Designing a minibinder against a META domain-containing protein

The target is a META domain-containing protein from Xylanibacter caecicola.

Target sequence: MKKFLTFIMASGFAVFMGSCGSSKSAAALSAIGGEWDVMEIDGSPVKVVEGQDAPFMGFDVAGKLVYGSAGCNRLTGGLNADAKTGKINFGALGSTRMMCHDMTNEDNMLRALGEITGYKIKADGTMTFGNDADKVLMVLKKRAK

Starting binder sequence: GPTEEERDDFVDIRVEYIKKRRSGDADEKELKELREKGIEYQDLFKKYGLLEEADELIEKRLQ

Co-folded model of the target and the binder:
């Protein structure tokens, strides 16, 4: 079993107080909260299909809920993530069972979700999902207001 | 409304589509044909409020 490393950053903001800088752990799960557009899957840009939802994932951290849309079908399930390790697992998500003429976004997204083991949030505000070999499987951007 | 035979056909088409999609053995033309036929039934069953019943039968077949 491969392990995902959590980054810890030291803070210098305590200098004027005369205390040692504190290490910052990976942000609590609150950092993944809210709704995120799926921008890329396996390195390919997502093309929104006319008449379908833009693929997205929502995280209700307090309620431990994952929800969203893969375009054709909606997703829902329990949030299974650990901010200390950066691990996340989507294997137990359920989906509706509609058929659409274009299933490309859904097929790609569901396959990637089944392979994801970890997440990272970058300084530019994007989130990435990856596997244990640090391959980026999905890139997400916080939804615009 | 839809007949029992139409319901069985719809369930069969959706189950076949899902299994072929999972296996990766079907080509895109075959998957497209299954989707198009399945969508015709889907529209019919949606019109009569019967999608939830069909979904339950599909889930039993996939377990």
């Amino acid at each position: 079993m491969k392990k995902f490393l959590t980054f810890i950053m030291a803070s210098g903001f305590a200098v004027f107080m005369g205390s040692c800088g504190s290490s910052k752990s990976a942000a609590a799960l609150s950092a993944i909260g809210g709704e995120w557009d799926v921008m890329e899957i396996d390195g390919s840009p997502v093309k929104v299909v006319e008449g379908q939802d833009a693929p997205f994932m929502g995280f209700d951290v307090a309620g431990k809920l994952v929800y969203g849309s893969a375009g054709c079908n909606r997703l829902t399930g329990g949030l299974n993530a650990d901010a200390k390790t950066g691990k996340i697992n989507f294997g137990a998500l359920g989906s509706t069972r509609m058929m659409c003429h274009d299933m490309t976004n859904e097929d790609n997204m569901l396959r990637a979700l089944g392979e994801i083991t970890g997440y990272k949030i970058k300084a530019d505000g994007t989130m990435t999902f990856g596997n244990d070999a640090d391959k980026v499987l999905m890139v997400l951007k916080k939804r615009a207001k | 409304g839809p007949t029992e035979e139409e319901r069985d056909d719809f369930v069969d088409i959706r189950v076949e589509y899902i299994k072929k999609r999972r296996s990766g053995d079907a080509d895109e033309k075959e998957l497209k044909e299954l989707r198009e036929k399945g969508i015709e039934y889907q529209d019919l069953f949606k019109k009569y409020g019967l999608l939830e019943e069909a979904d339950e039968l599909i889930e039993k077949r996939l377990q």

All structures and outcomes here come from computed predictions, not from measurements.

1. What happens with R21L, which puts a hydrophobic leucine in place of an arginine in the binder's first helix? Result: The replacement is predicted to diminish binding, and the starting design remains the current lead. Binder Arg21 forms salt bridges with the target's Glu106 and Asp107, although it also lies near the target's positive Arg97. The leucine variant cannot be placed reliably, so we can only infer that those bridges outweigh the repulsion.

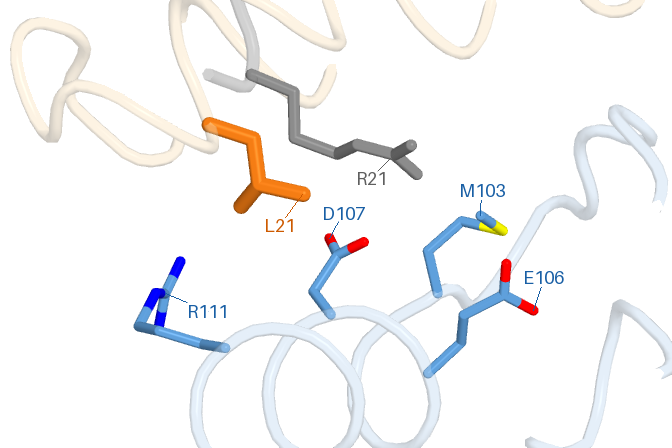
R21L is shown with the old side chain in gray, the new one in orange, and target Met103, Glu106, Asp107 and Arg111 in blue. These views use one predicted model apiece and draw its polar contacts as dashes; the text goes by what most predictions agree on, which may be fewer bonds.

2. How does the binder's second helix respond to a positive charge, introduced by I39K? Result: This is predicted to diminish binding, so isoleucine stays. Binder Ile39 rests against Met99, Cys100 and His101 in a target loop, whereas the lysine variant has no dependable modelled position. A charged tip probably suits this largely nonpolar patch less well than a branched hydrocarbon does.

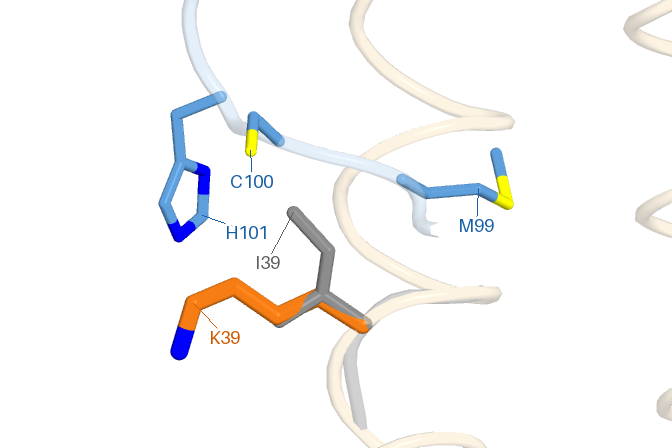
I39K is shown near target Met99, Cys100 and His101, with the variant laid onto the earlier design's pose.

3. Does removing one carbon from the binder's third helix, through I58V, make a difference? Result: The step is predicted to boost binding, and this variant becomes the current lead. Binder Ile58 has no consistent contact with the target, and valine only grazes target Arg97. Elsewhere, binder Arg14 stops resting against target Arg97, and binder Arg35 against target Met99. These contacts do not explain the gain.

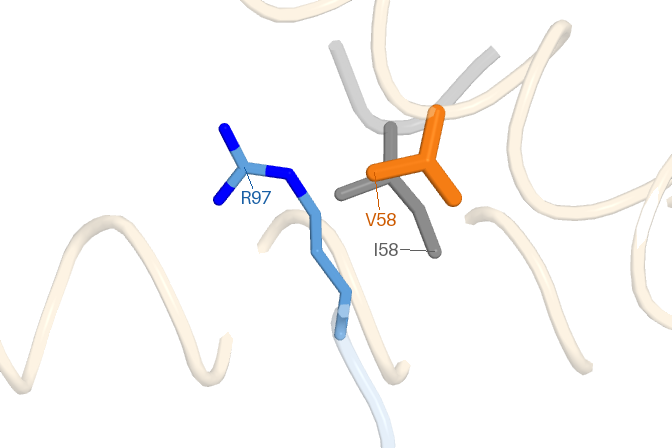
I58V is shown beside target Arg97.

4. What does the same trim do in the second helix, as I39V? Result: Here it is predicted to diminish binding, and it is not kept. Isoleucine lies against the target's Met99, Cys100 and His101, but the valine complex is too uncertain for its contacts to be read. Since valine is also branched and hydrophobic, the size of the side chain seems to matter.

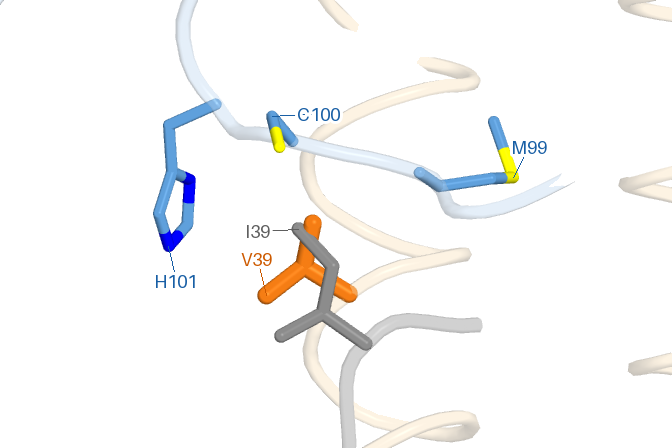
I39V is shown with target Met99, Cys100 and His101.

5. What if E59D shortens an acidic side chain in the third helix while keeping its charge? Result: Aspartate is predicted to diminish binding, leaving the current lead unchanged. It retains glutamate's salt bridge to target Arg97 but no longer nestles against that residue. Binder Arg35 also loses a hydrogen bond to the backbone of target Cys100. These losses may outweigh the new contacts, which include a hydrogen bond from binder Tyr17 to target Asp107.

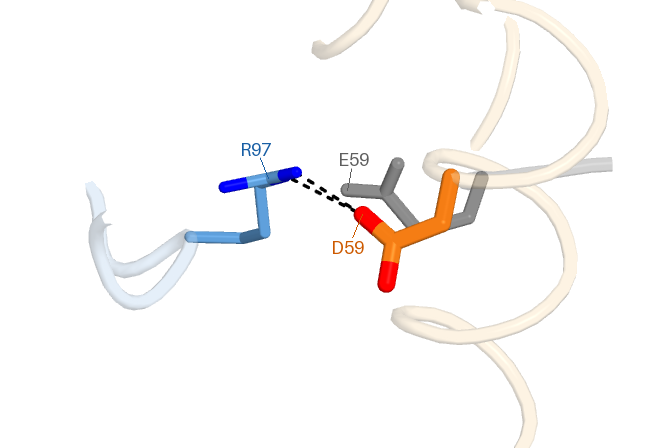
E59D is shown next to target Arg97.

6. How does R14K fare, exchanging one positive residue for another in the first helix? Result: It is predicted to boost binding greatly, and Lys14 joins Val58 in the current lead. Like arginine, lysine donates a hydrogen bond to the backbone of target Arg97 and lies against target Met99. It also restores the close fit against Arg97 that disappeared in step 3. Its slimmer tip may sit along this loop more easily than arginine's broad guanidinium group.

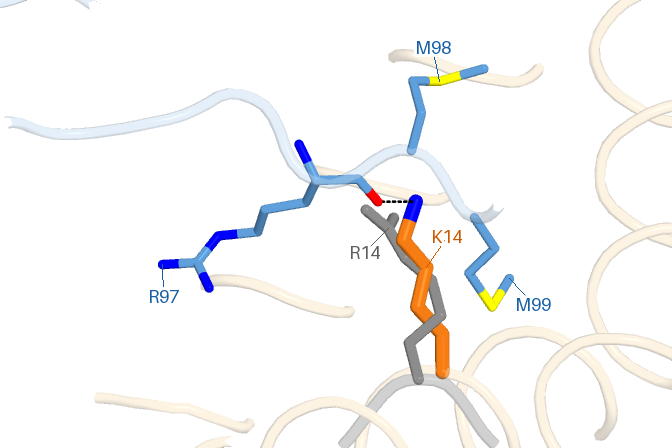
R14K is shown with target Arg97, Met98 and Met99.

7. What does a negative charge do at binder position 39, through I39E? Result: The replacement is predicted to diminish binding sharply and is set aside. In place of isoleucine's fit against target Met99, Cys100 and His101, there is no trustworthy arrangement to inspect. Both charges have now fared poorly here, plausibly because either is costly to withdraw from water against this patch.

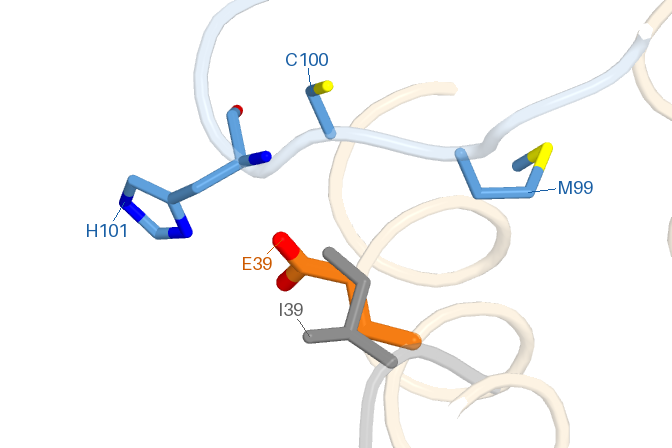
I39E is shown near target Met99, Cys100 and His101.

8. Where does R21I take the design, with a branched hydrophobic residue in the first helix? Result: Isoleucine is predicted to diminish binding greatly, so binder Arg21 stays. The new side chain touches target Asp107 but cannot reproduce arginine's salt bridges to it and to Glu106. A hydrogen bond appears between binder Tyr17 and target Asp107, apparently without making up the loss. Together with step 1, this suggests that the acidic patch favors a positive partner.

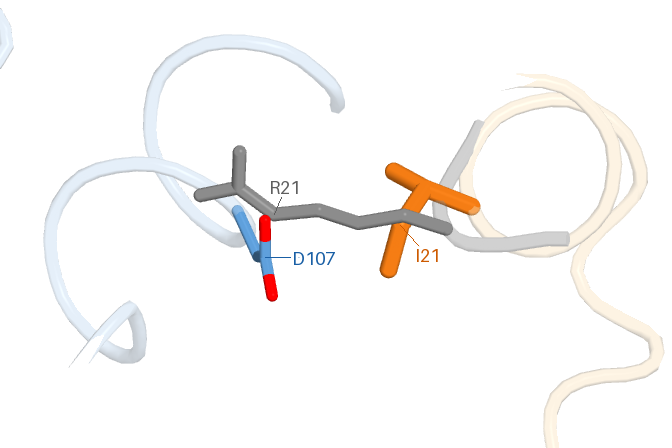
R21I is shown beside target Asp107, with the old binder laid onto the new pose.

9. What follows when R22E reverses the charge of the neighboring binder residue? Result: The reversal is predicted to boost binding, and the current lead now carries Glu22 along with Lys14 and Val58. Binder Arg22 holds a positive charge close to target Arg97, whereas glutamate forms a salt bridge with it. Turning repulsion into attraction is the likely reason. Adjacent positions on one helix can thus call for opposite charges.

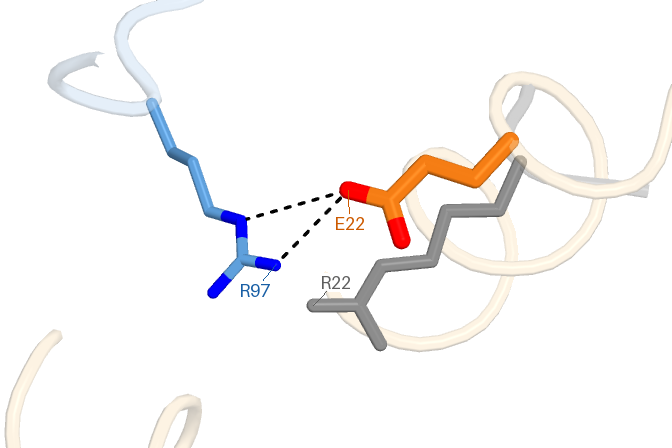
R22E is shown with target Arg97.

10. How does leucine compare with lysine in the first helix, in K14L? Result: This step is predicted to diminish binding, and lysine is retained. Leucine still meets target Met99, but it loses both the fit against target Arg97 and the hydrogen bond to its backbone, which a hydrocarbon side chain cannot donate. Arg97 also trades its salt bridge with binder Glu22 for one with binder Asp55. Hydrophobic contact alone appears insufficient here.

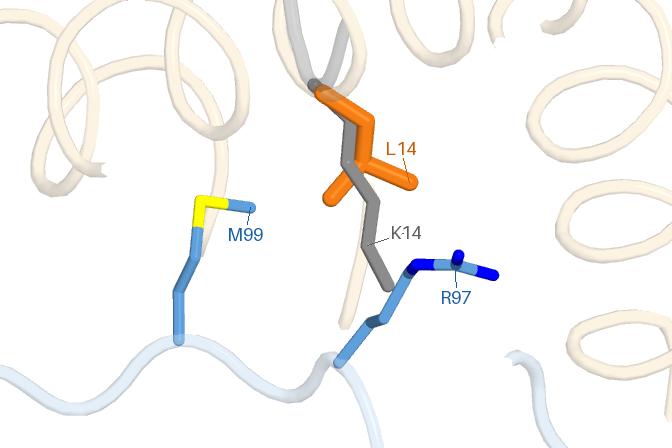
K14L is shown near target Arg97 and Met99, with the old binder laid onto the new pose.

11. And what of K14Q, which places a neutral, polar side chain there? Result: Glutamine is predicted to diminish binding and is not carried forward. It merely brushes target Arg97 and Met99, without lysine's backbone hydrogen bond. Arg97 gains a salt bridge to binder Asp55 but loses its contacts with binder Ile18, Glu22 and Glu59. Lysine's reach and charged donor group may help hold the target loop where these other residues can meet it.

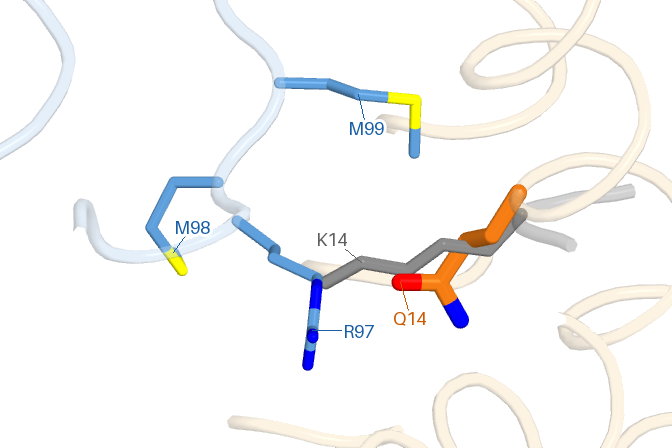
K14Q is shown with target Arg97, Met98 and Met99.

12. What is the effect of E22L, which leaves binder position 22 uncharged? Result: The replacement is predicted to diminish binding, so the current lead keeps glutamate. The salt bridge to target Arg97 disappears, and leucine finds no lasting contact in its place. This suggests that glutamate contributes an attraction of its own, beyond relieving the original repulsion.

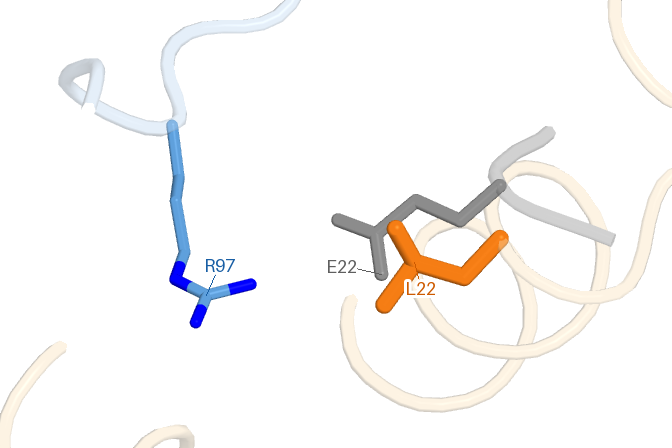
E22L is shown beside target Arg97.

13. Does it matter if E59Q turns an acid in the third helix into an amide? Result: Predicted binding is about the same, and the current lead stands. Binder Glu59 forms a salt bridge with target Arg97, while glutamine makes only glancing contact. This bridge seems dispensable, perhaps because binder Glu22 already offers Arg97 a negative partner.

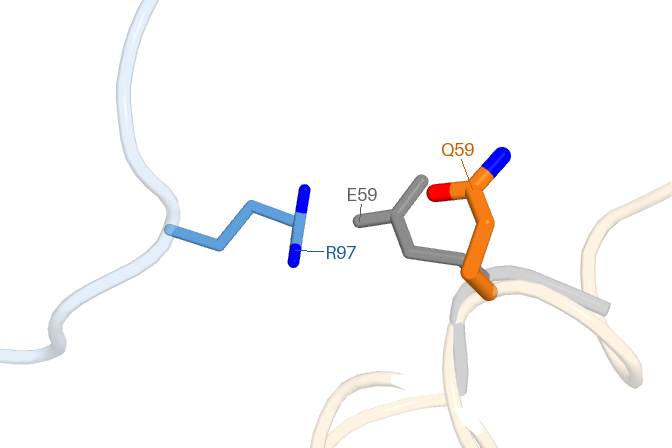
E59Q is shown next to target Arg97.

14. What comes of I39A, which leaves a methyl side chain at this second-helix position? Result: Alanine is predicted to diminish binding severely, and isoleucine remains. It still touches target Cys100 and His101 but no longer reaches Met99, and binder Lys14 loses its snug contact with target Arg97. As with valine, the likely lesson is that this position needs enough hydrophobic bulk to cover the loop.

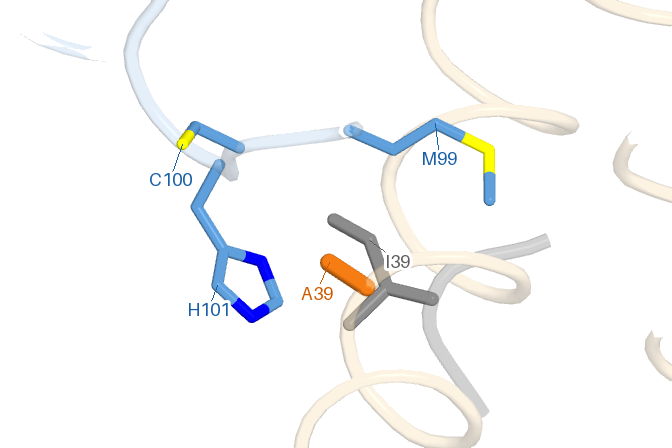
I39A is shown with target Met99, Cys100 and His101.

15. How does the design respond to Q42L, a polar-to-hydrophobic replacement in the second helix? Result: The change is predicted to diminish binding greatly and is dropped. Binder Gln42 lies against target Met98 and Met99 and hydrogen-bonds to the Met99 backbone, whereas leucine keeps only nonpolar contact with Met99. Binder Lys14 and Arg35 also lose their hydrogen bonds to the backbone of target Arg97 and Cys100, respectively. New contacts elsewhere, such as a salt bridge from binder Glu28 to target Arg111, apparently do not compensate.

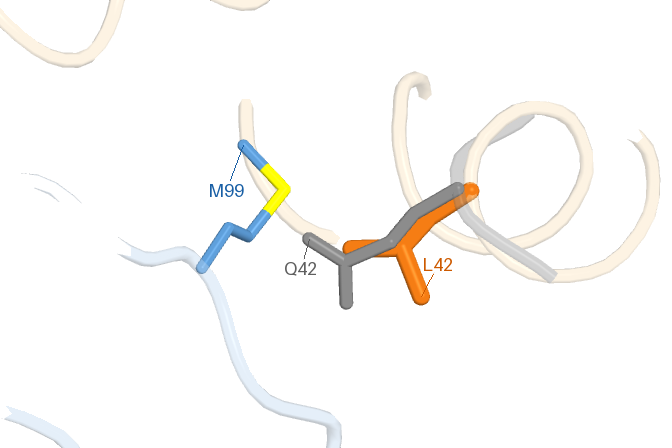
Q42L is shown beside target Met99, with the old binder laid onto the new pose.

16. What does an aromatic ring do at the same position, in Q42F? Result: Phenylalanine is predicted to diminish binding sharply, so Gln42 stays in the current lead. The ring meets target Met99, Cys100 and His101, but glutamine's hydrogen bond is gone and the binder shifts. Binder Lys14 now bonds to the backbone of target Met99 instead of Arg97, and binder Arg35 loses its bond to target Cys100. Both replacements suggest that glutamine's amide keeps the binder aligned with the loop.

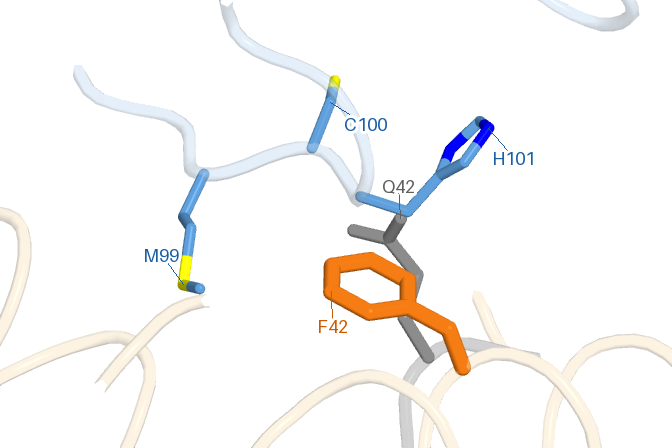
Q42F is shown with target Met99, Cys100 and His101, with the old binder laid onto the new pose.

17. What happens when E59R reverses a charge in the third helix? Result: Binding is predicted to be essentially unchanged, and the current lead keeps Glu59. The salt bridge to target Arg97 is lost, and the new arginine makes no persistent contact with the target. It may simply turn toward solvent and avoid repulsion. Since glutamine is tolerated too, lost contact with Arg97 is unlikely by itself to explain aspartate's cost in step 5, on an earlier lead.

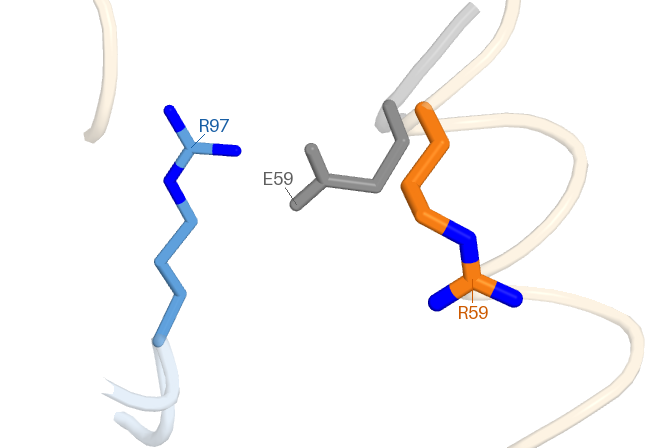
E59R is shown near target Arg97.

The best design overall carries R14K+R22E+I58V, a combination predicted to boost binding greatly over the start, and its interface is modelled with confidence.

Final binder sequence: GPTEEERDDFVDIKVEYIKKRESGDADEKELKELREKGIEYQDLFKKYGLLEEADELVEKRLQ

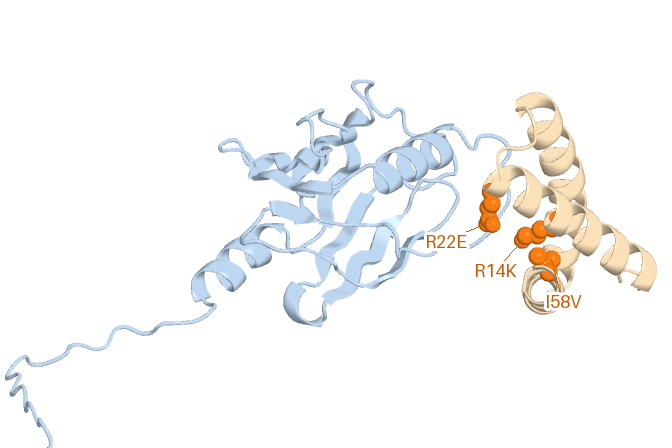
The whole final complex is shown with the target in pale blue, the binder in pale orange, and the side chains that differ from the start as orange spheres.

What, then, does this target want from a binder? The predictions favor gripping its loop from Arg97 to His101 through both backbone hydrogen bonds and nonpolar contact. On the binder, that means lysine at 14 to bond to target Arg97, glutamine at 42 to bond to target Met99, and a hydrophobic residue with isoleucine's bulk at 39. Binder Tyr17, Ile18, Arg35 and Leu51 also line this loop, though no step tests them directly.

Around the loop, the predictions favor complementary charges: binder Arg21 facing target Glu106 and Asp107, and binder Glu22 facing target Arg97. Valine is preferred to isoleucine at binder position 58 for no evident structural reason, and position 59 accepts glutamate, glutamine or arginine, although aspartate fares worse. The predictions argue against charged or smaller residues at 39, hydrophobic replacements at 21 or 42, arginine or leucine at 22, and exchanging Lys14 for arginine, leucine or glutamine.